A binder for this site has to solve a chemical problem: it must cover a β-sheet face where greasy side chains lie among charged and polar ones, burying the former without stranding the latter. The target is a bacterial Pleckstrin homology domain-containing protein from Paenibacillus, and the binder is a helical minibinder of 69 residues.

Target sequence: MADKFQFNVKVNPAVAMALIKDGMGTGAELLHEELNNVGEGRMIGTLVYERYFLRSGNQAAMVIIADNLQGVCNIRLISAGSSNSMIFKVDWGAGRSFASSVAKILSEYTIE

Starting binder: DDDDEDDEERREIWAEVLEVVLEFFPDLSIDFDDVLEAFSEIDDTEDFVRFLINFIRLAQKYQIALIER

Predicted structure:
């Protein structure tokens, strides 16, 4: 089952994406990165990540969509993992851990 | 054998992601079951991610077009 997280941040999508990439480092494989400028400081961007957990053989995927089309930068995270339901029940899951890493990276910029 | 199991697991993971991605673009007048069916017909594991990326790009293009007009 995929998990969905959504929150707002006080930086624009380009800055948010740069912070995510810097914080993720080489811990996950970046499969796609795209940023579209629509003018007047409005942007919409996408990051697509995949991670392999060598000890368990599990996989996790994450899509991040960042846009400030409505004014404030909204971050939408989607994550899924191969053993997500059992892992999530024990407070450390492949998919949940992956999404939590992004939320932590952005935590000091998060509004609300 | 291990590659085949990994491919099926990867397909399931990305299918779950696609289901949620469809919810991010409710203004698209498309049948979500048709999109998921098209995804299920993909054989090449490298194309799972490509399908998802292309869908997101098209959906965002529609979203941007609505704002500009």
């Amino acid at each position: 089952m995929a998990d969905k997280f959504q929150f707002n941040v006080k930086v624009n999508p380009a800055v948010a994406m740069a912070l995510i990439k810097d914080g993720m480092g080489t811990g996950a494989e970046l499969l796609h990165e795209e940023l579209n400028n629509v003018g007047e400081g409005r942007m919409i961007g996408t990051l697509v990540y995949e991670r392999y957990f060598l000890r368990s053989g599990n996989q996790a995927a994450m899509v991040i969509i960042a846009d400030n089309l409505q004014g404030v930068c909204n971050i939408r995270l989607i994550s899924a993992g191969s053993s997500n339901s059992m892992i999530f029940k024990v407070d450390w899951g492949a998919g949940r851990s992956f999404a939590s890493s992004v939320a932590k990276i952005l935590s000091e910029y998060t509004i609300e | 054998d291990d590659d085949d199991e990994d491919d099926e697991e990867r397909r399931e993971i990305w299918a779950e992601v696609l289901e949620v991605v469809l919810e991010f673009f409710p203004d698209l007048s498309i049948d979500f079951d048709d999109v998921l069916e098209a995804f299920s017909e993909i054989d090449d594991t490298e194309d799972f991610v490509r399908f998802l990326i292309n869908f997101i790009r098209l959906a965002q293009k529609y979203q941007i077009a609505l704002i500009e007009r």

At the start, binder helix 1 runs across target A61, V63 and I78, while helix 3 lies against target H32, E34, I44 and L69. Substitutions always refer to the binder. All structures and outcomes here are computed predictions, untested by experiment.

## Trial 1

Is W14F/V17I/I64L a predicted upgrade or downgrade on the starting design?

Result: An upgrade, and it is carried forward. On helix 1, F14 keeps target A61 but gives up tryptophan's contacts with L31, V48 and E50, while the larger I17 adds target A61 and A80. On helix 3, L64 keeps target V38 and leaves I44, and binder E68 gains a salt bridge to target R42. No substitution can be credited alone.

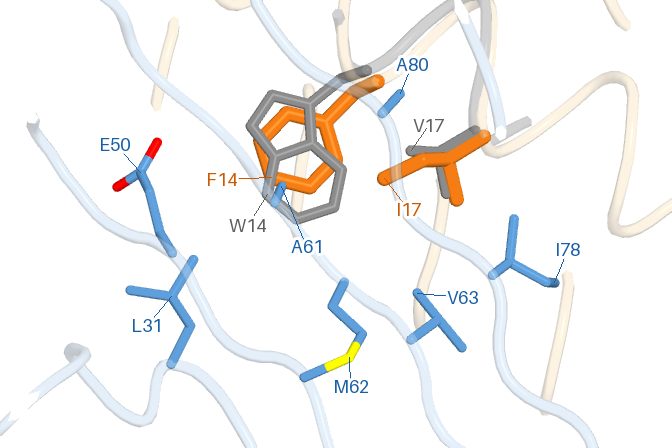
W14F and V17I near target L31, E50, A61, V63 and I78, with old side chains gray, new ones orange and target residues blue. Dashes in these pictures mark polar contacts in a single prediction; the description keeps to bonds found in a majority of the models.

## Trial 2

Is D6N/F24M/L52F/I56Q predicted to be a better binder than the best design so far?

Result: No, it is far poorer. N6 loses a backbone hydrogen bond to target Q59, M24 loses one to target R76, and salt bridges to target K4 and R42 disappear. F52 presses against target V63, and Q56 puts an amide where isoleucine met target T46. Crowding and polarity in this greasy area may both contribute.

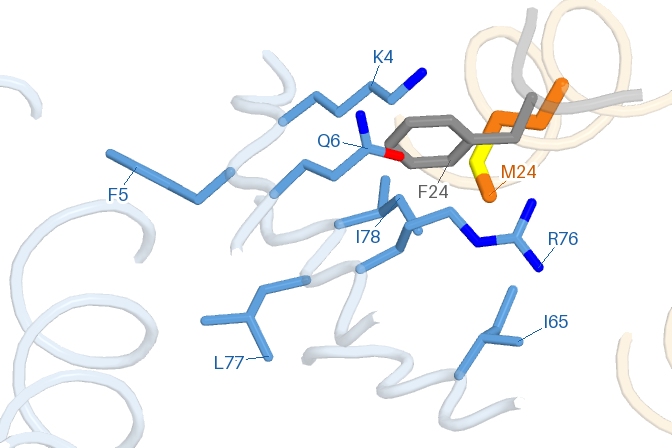
F24M beside target K4, I65, R76 and I78.

## Trial 3

Would swapping in I13F/R57N improve the predicted binding?

Result: No, it is a large setback. F13 loses isoleucine's contacts with target A61 and A80, suggesting that a ring fits this shallow spot poorly. On helix 3, N57 trades a salt bridge with target E34 for a hydrogen bond. Either change could be responsible.

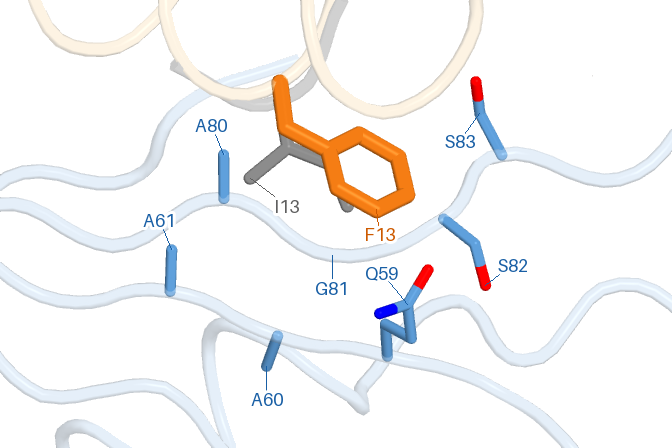
I13F among target Q59, A61, A80, G81 and S82.

## Trial 4

How is E9I/I13R/F14L predicted to bind compared with the best design so far?

Result: Much more weakly, and the model cannot place it reliably. I9 cannot make glutamate's hydrogen bond to target S82, and L14 removes the ring beside target A61. R13 brings a charge to the small, nonpolar target A61 and A80, a plausible but unproven cause.

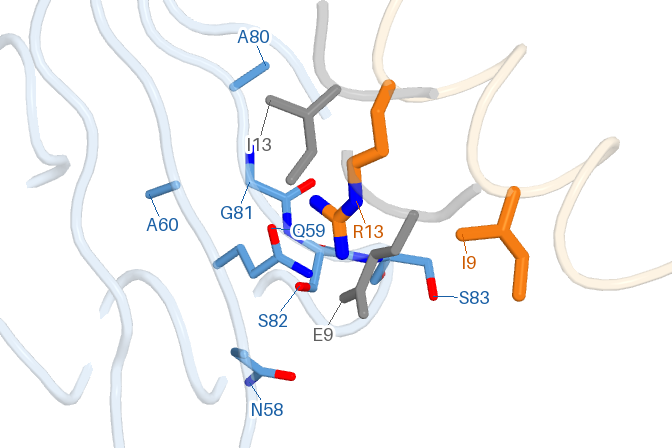
I13R and E9I overlaid on the earlier pose, near target Q59, A80 and S82.

## Trial 5

How does E9Q/I17L/I56V affect the computed favourability of binding?

Result: It is about the same, so the variant is not kept. Q9 preserves the hydrogen bond to target S82 and adds one to Q59. L17 exchanges target V63 for S79, and V56 moves from target T46 to I65. These conservative changes appear to rearrange contacts with little net effect.

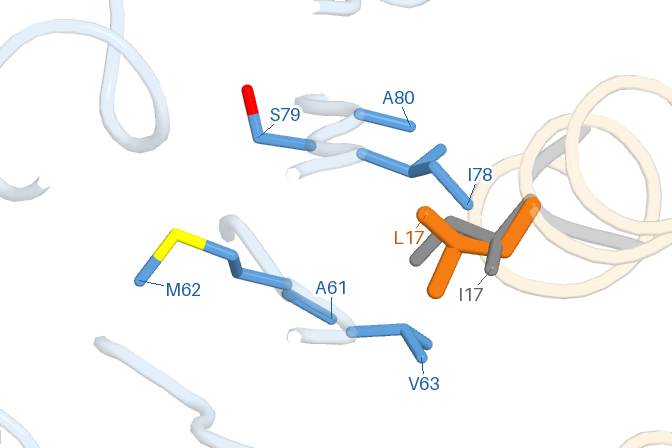
I17L against target A61, V63, I78, S79 and A80.

## Trial 6

Does E16V/R57T/Q63I weaken the predicted interaction?

Result: Yes, greatly, and no dependable binding arrangement emerges. V16 cannot form glutamate's hydrogen bond to the backbone of target M1, and T57 has no charge to pair with target E34. I63 replaces a glutamine that only grazed target L69 and R76. Their separate effects are unknown.

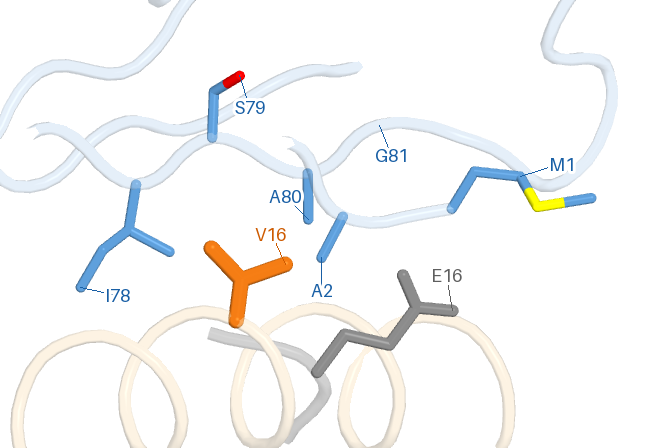
E16V overlaid on the earlier pose, beside target M1 and A2.

## Trial 7

Is D6E/E9D/E16G/F24Y a predicted upgrade or downgrade?

Result: Neither; it is a sideways move and is not kept. E6, D9 and G16 give up hydrogen bonds to target Q59, S82 and M1, respectively. Y24 retains the ring's packing on target K4, R76 and I78 and adds hydrogen bonds to the backbone of F5 and L77. Either the gains offset the losses, or the lost bonds matter little.

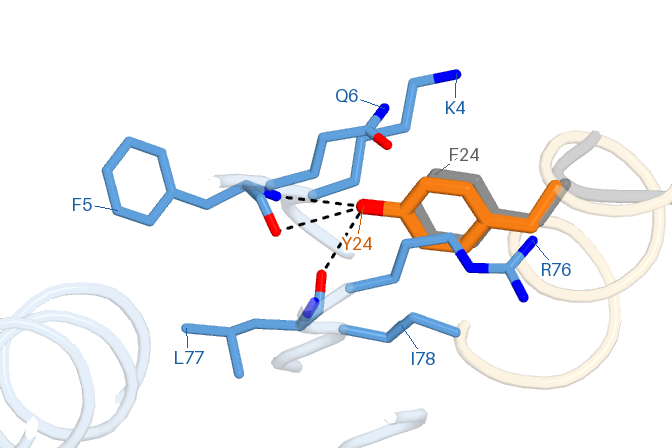
F24Y beside target K4, F5, R76, L77 and I78.

## Trial 8

Is E9R/R10L/I53A predicted to be a better binder than the best design so far?

Result: No, they are on par, and nothing is carried forward. R9 touches target S82 without the earlier hydrogen bond. L10 gives up a salt bridge with target E50 and rests on Q59, while the smaller A53 still reaches target H32. Neither original charge on this stretch of helix 1 seems essential.

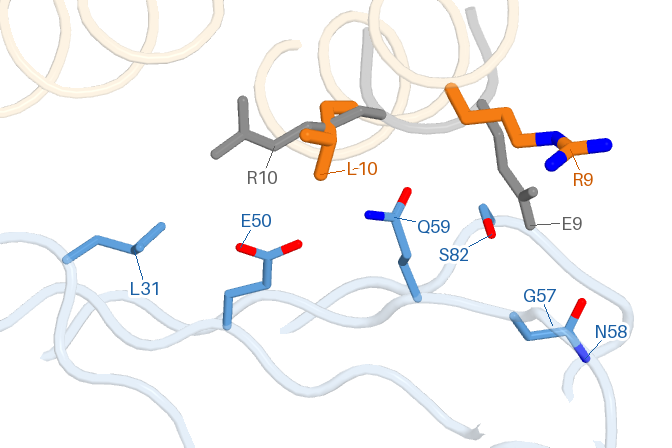
E9R and R10L near target E50, Q59 and S82.

## Trial 9

Would swapping in V21A/L52H improve the predicted binding?

Result: No, it is a large setback. Position 21 only brushes target I78, before and after, while H52 brings a polar ring against the greasy target V63. The contacts explain little of so large a drop, though both substitutions might disturb the binder's own core.

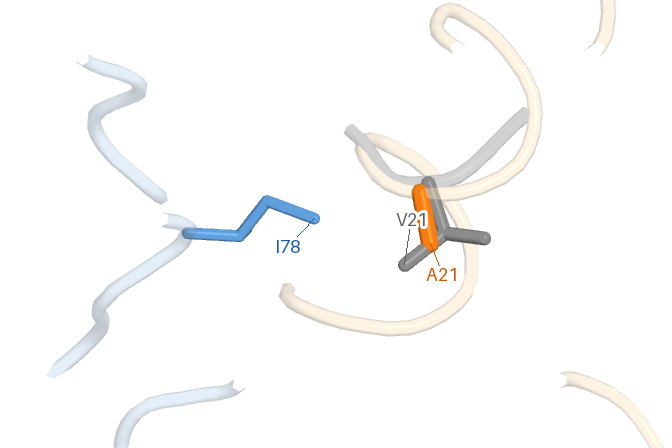
V21A beside target I78.

## Trial 10

How is E9Q/E23Q/V49I/I56L predicted to bind compared with the best design so far?

Result: More weakly. Neutral Q23 loses the salt bridge to target K4, and Q9 this time makes no hydrogen bond to target S82. On helix 3, I49 keeps target L31, while L56 shifts from target T46 to V63. Since E9Q is tolerated in trial 5, the lost charge pair or the altered packing is the likelier cause.

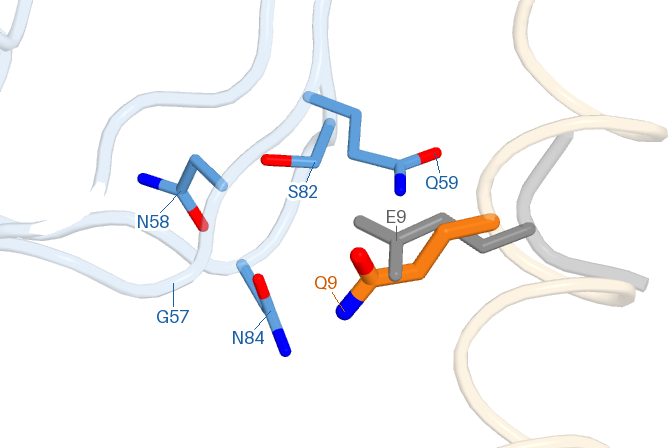
E9Q near target G57, Q59, S82 and N84.

## Trial 11

How does F25L/R57Y affect the computed favourability of binding?

Result: It falls sharply. In the loop after helix 1, L25 no longer reaches target I65 as phenylalanine does. Y57 lies against target N36 and I44 but abandons the salt bridge with E34. The new packing apparently does not make up for these losses.

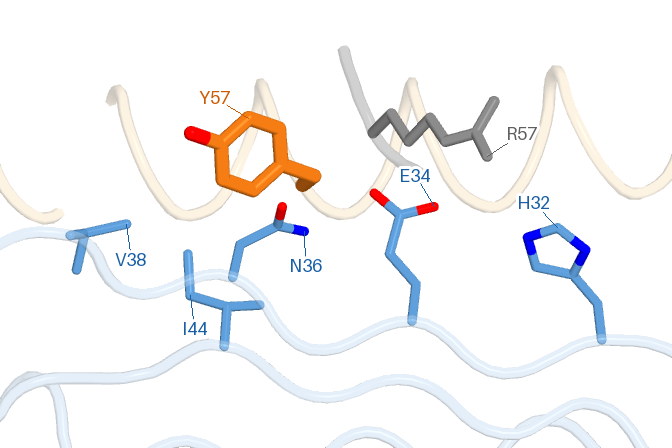
R57Y near target E34, N36 and I44.

## Trial 12

Does F14Y/I17V weaken the predicted interaction?

Result: No, the interaction tightens, and this becomes the best design so far. Y14 keeps a ring on target A61, and its hydroxyl restores the hydrogen bond to E50 that the original tryptophan made. V17 returns to the starting residue, leaving target A61 and A80 but holding V63 and I78. The hydrogen bond is an appealing explanation, although it is not tested alone.

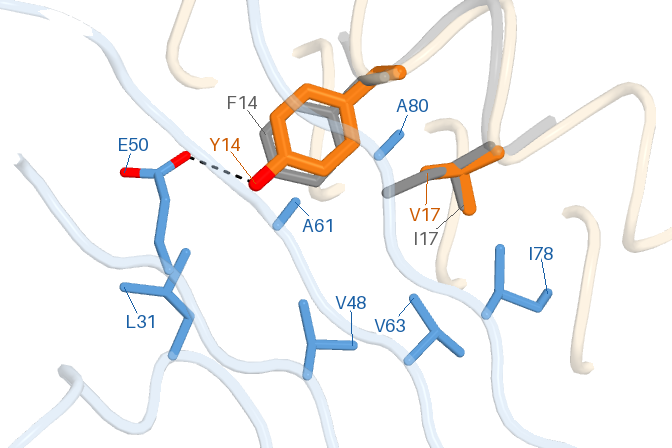
I17V and F14Y near target E50, A61, V63 and I78.

## Trial 13

Is F25A/I53L/I56R a predicted upgrade or downgrade?

Result: A severe downgrade, with no trustworthy model of the complex. A25 removes the ring that meets target I65 and R76, and L53 reshapes the side chain facing target H32. R56 puts a long, charged group where isoleucine covers target T46 and I65. Together they probably spoil the hydrophobic patch around target I65.

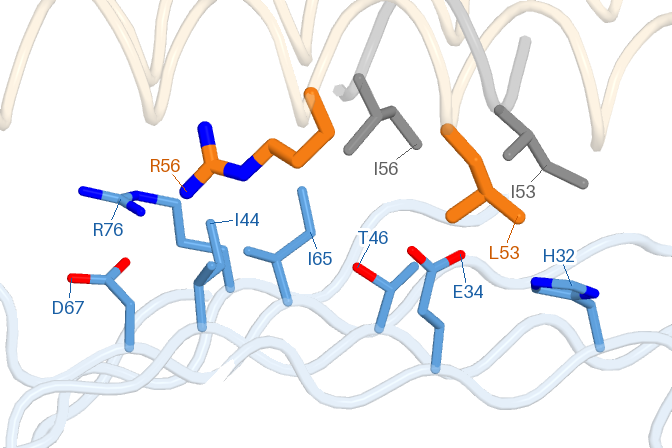
I56R and I53L overlaid near target H32, T46 and I65.

## Trial 14

Is D1N/E9R/R10L/E16D predicted to be a better binder than the best design so far?

Result: Yes, and all four substitutions are kept. Position 1 has no lasting target contact either way. R9 loses the hydrogen bond to target S82, and L10 loses the salt bridge to target E50, which binder Y14 still engages. The shorter D16 keeps its hydrogen bond to the backbone of target M1 but not A2. These contacts do not explain the gain, and E9R/R10L is also part of the neutral trial 8.

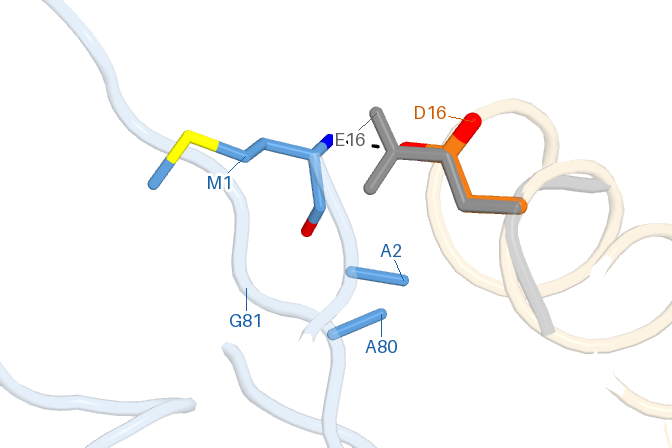
E16D beside target M1 and A2.

## Trial 15

Would swapping in D16Q/E23Y/F25L/R57L improve the predicted binding?

Result: No, it is a large setback, and the binder's position becomes uncertain. Y23 and L57 remove the charges that pair with target K4 and E34. L25 shrinks the group facing target I65 and R76, and Q16 replaces the acid at target M1. Losing both salt bridges is plausibly costly, but the causes cannot be separated.

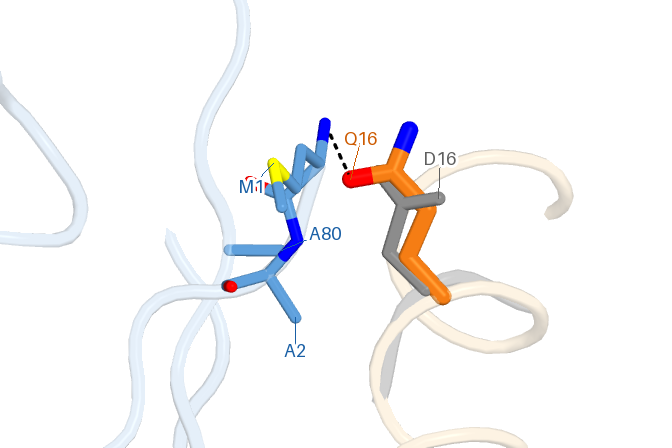
D16Q near target M1, A2 and A80.

## Trial 16

How is R9Y/Y14A/I56P/Q60S predicted to bind compared with the best design so far?

Result: Far more weakly, without a credible docked structure. Y9 changes the contact with target S82, and A14 removes the ring and hydroxyl serving target A61 and E50. P56 risks kinking helix 3 over target T46 and I65, while S60 is probably too short to copy glutamine's hydrogen bond to T46.

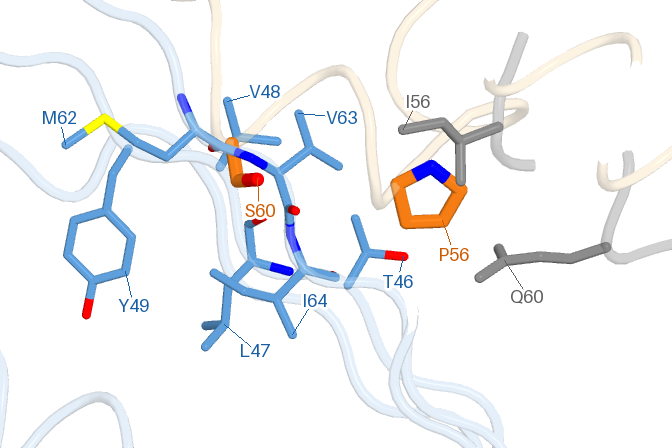
Q60S and I56P overlaid on the earlier pose, near target T46, V48 and V63.

## Trial 17

How does D16Y/F24M/Q60Y/L64K affect the computed favourability of binding?

Result: It drops steeply, and the model finds no convincing placement. Y16 and Y60 put bulky rings where smaller polar groups hydrogen-bond to target M1 and T46. M24 removes the ring lying on target K4, Q6, R76 and I78, and K64 brings a charge to the nonpolar target V38. Any of these could hurt.

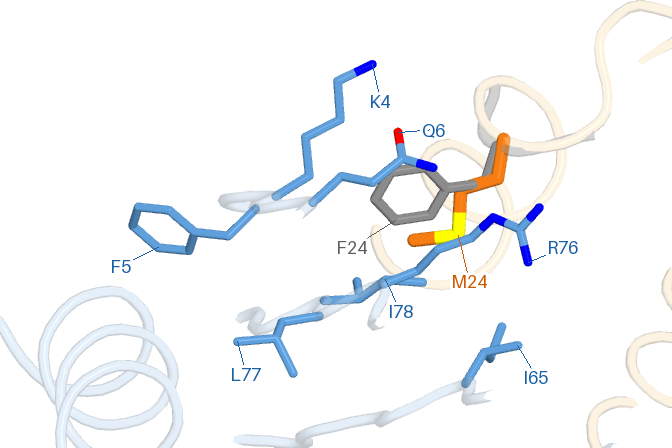
F24M overlaid on the earlier pose, near target K4, Q6, R76 and I78.

## Trial 18

Does R11K/A38Q/Q63K weaken the predicted interaction?

Result: Yes, greatly. Binder positions 11 and 38 make no sustained target contact, before or after. K63 keeps target L69 and gains a salt bridge to D67, but sits near the positive R76. Binder Q60 also loses its hydrogen bond to target T46, and binder V49 leaves target L31. Repulsion may contribute, as may an indirect effect of Q38 in helix 2.

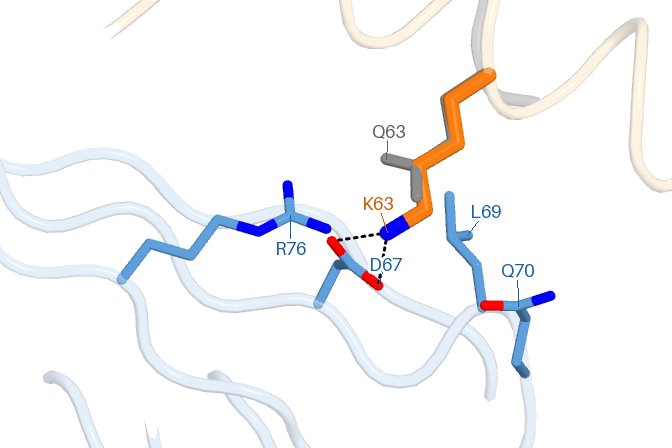
Q63K among target D67, L69, Q70 and R76.

## What this target favors

The best design overall comes from trial 14 and is predicted to bind far better than the start. It carries D1N/E9R/R10L/W14Y/E16D/I64L.

Final binder: NDDDEDDERLREIYADVLEVVLEFFPDLSIDFDDVLEAFSEIDDTEDFVRFLINFIRLAQKYQLALIER

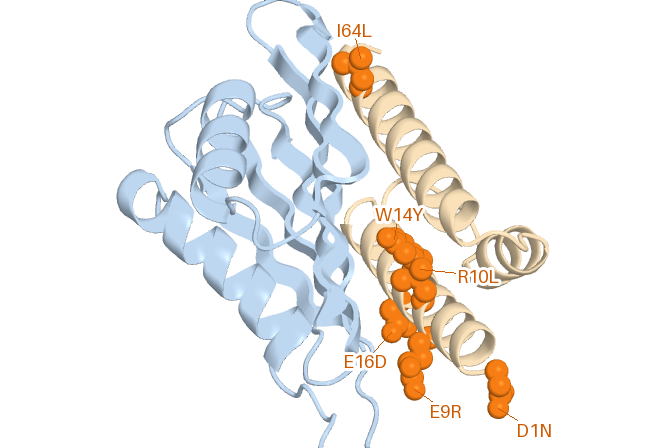
The final complex, with the target pale blue, the binder pale orange and side chains that differ from the start as orange spheres.

Every trial combines substitutions, so the preferences at individual positions are inferences. On helix 1, the predictions favor isoleucine at 13 against target A80 and G81, and a modest aliphatic residue at 17 over target V63 and I78. They favor a ring at 14, with tyrosine able to reach target E50, and phenylalanine or tyrosine at 24 over target K4, R76 and I78. In the following loop, they favor F25 against target I65.

On helix 3, they favor isoleucine or valine at 56 near target T46 and I65, glutamine at 60 for its hydrogen bond to T46, and leucine at 64 on target V38. They also favor keeping binder E23 and R57 paired with target K4 and E34, since every variant that replaces either is predicted to bind less well. Binder positions 9 and 10 are more forgiving, and 16 does best with aspartate, though glutamate and glycine are tolerated.

The predictions argue against charge or extra bulk at 13, rings at 52, polar residues or proline at 56, smaller residues at 25, and a lysine at 63 beside target R76.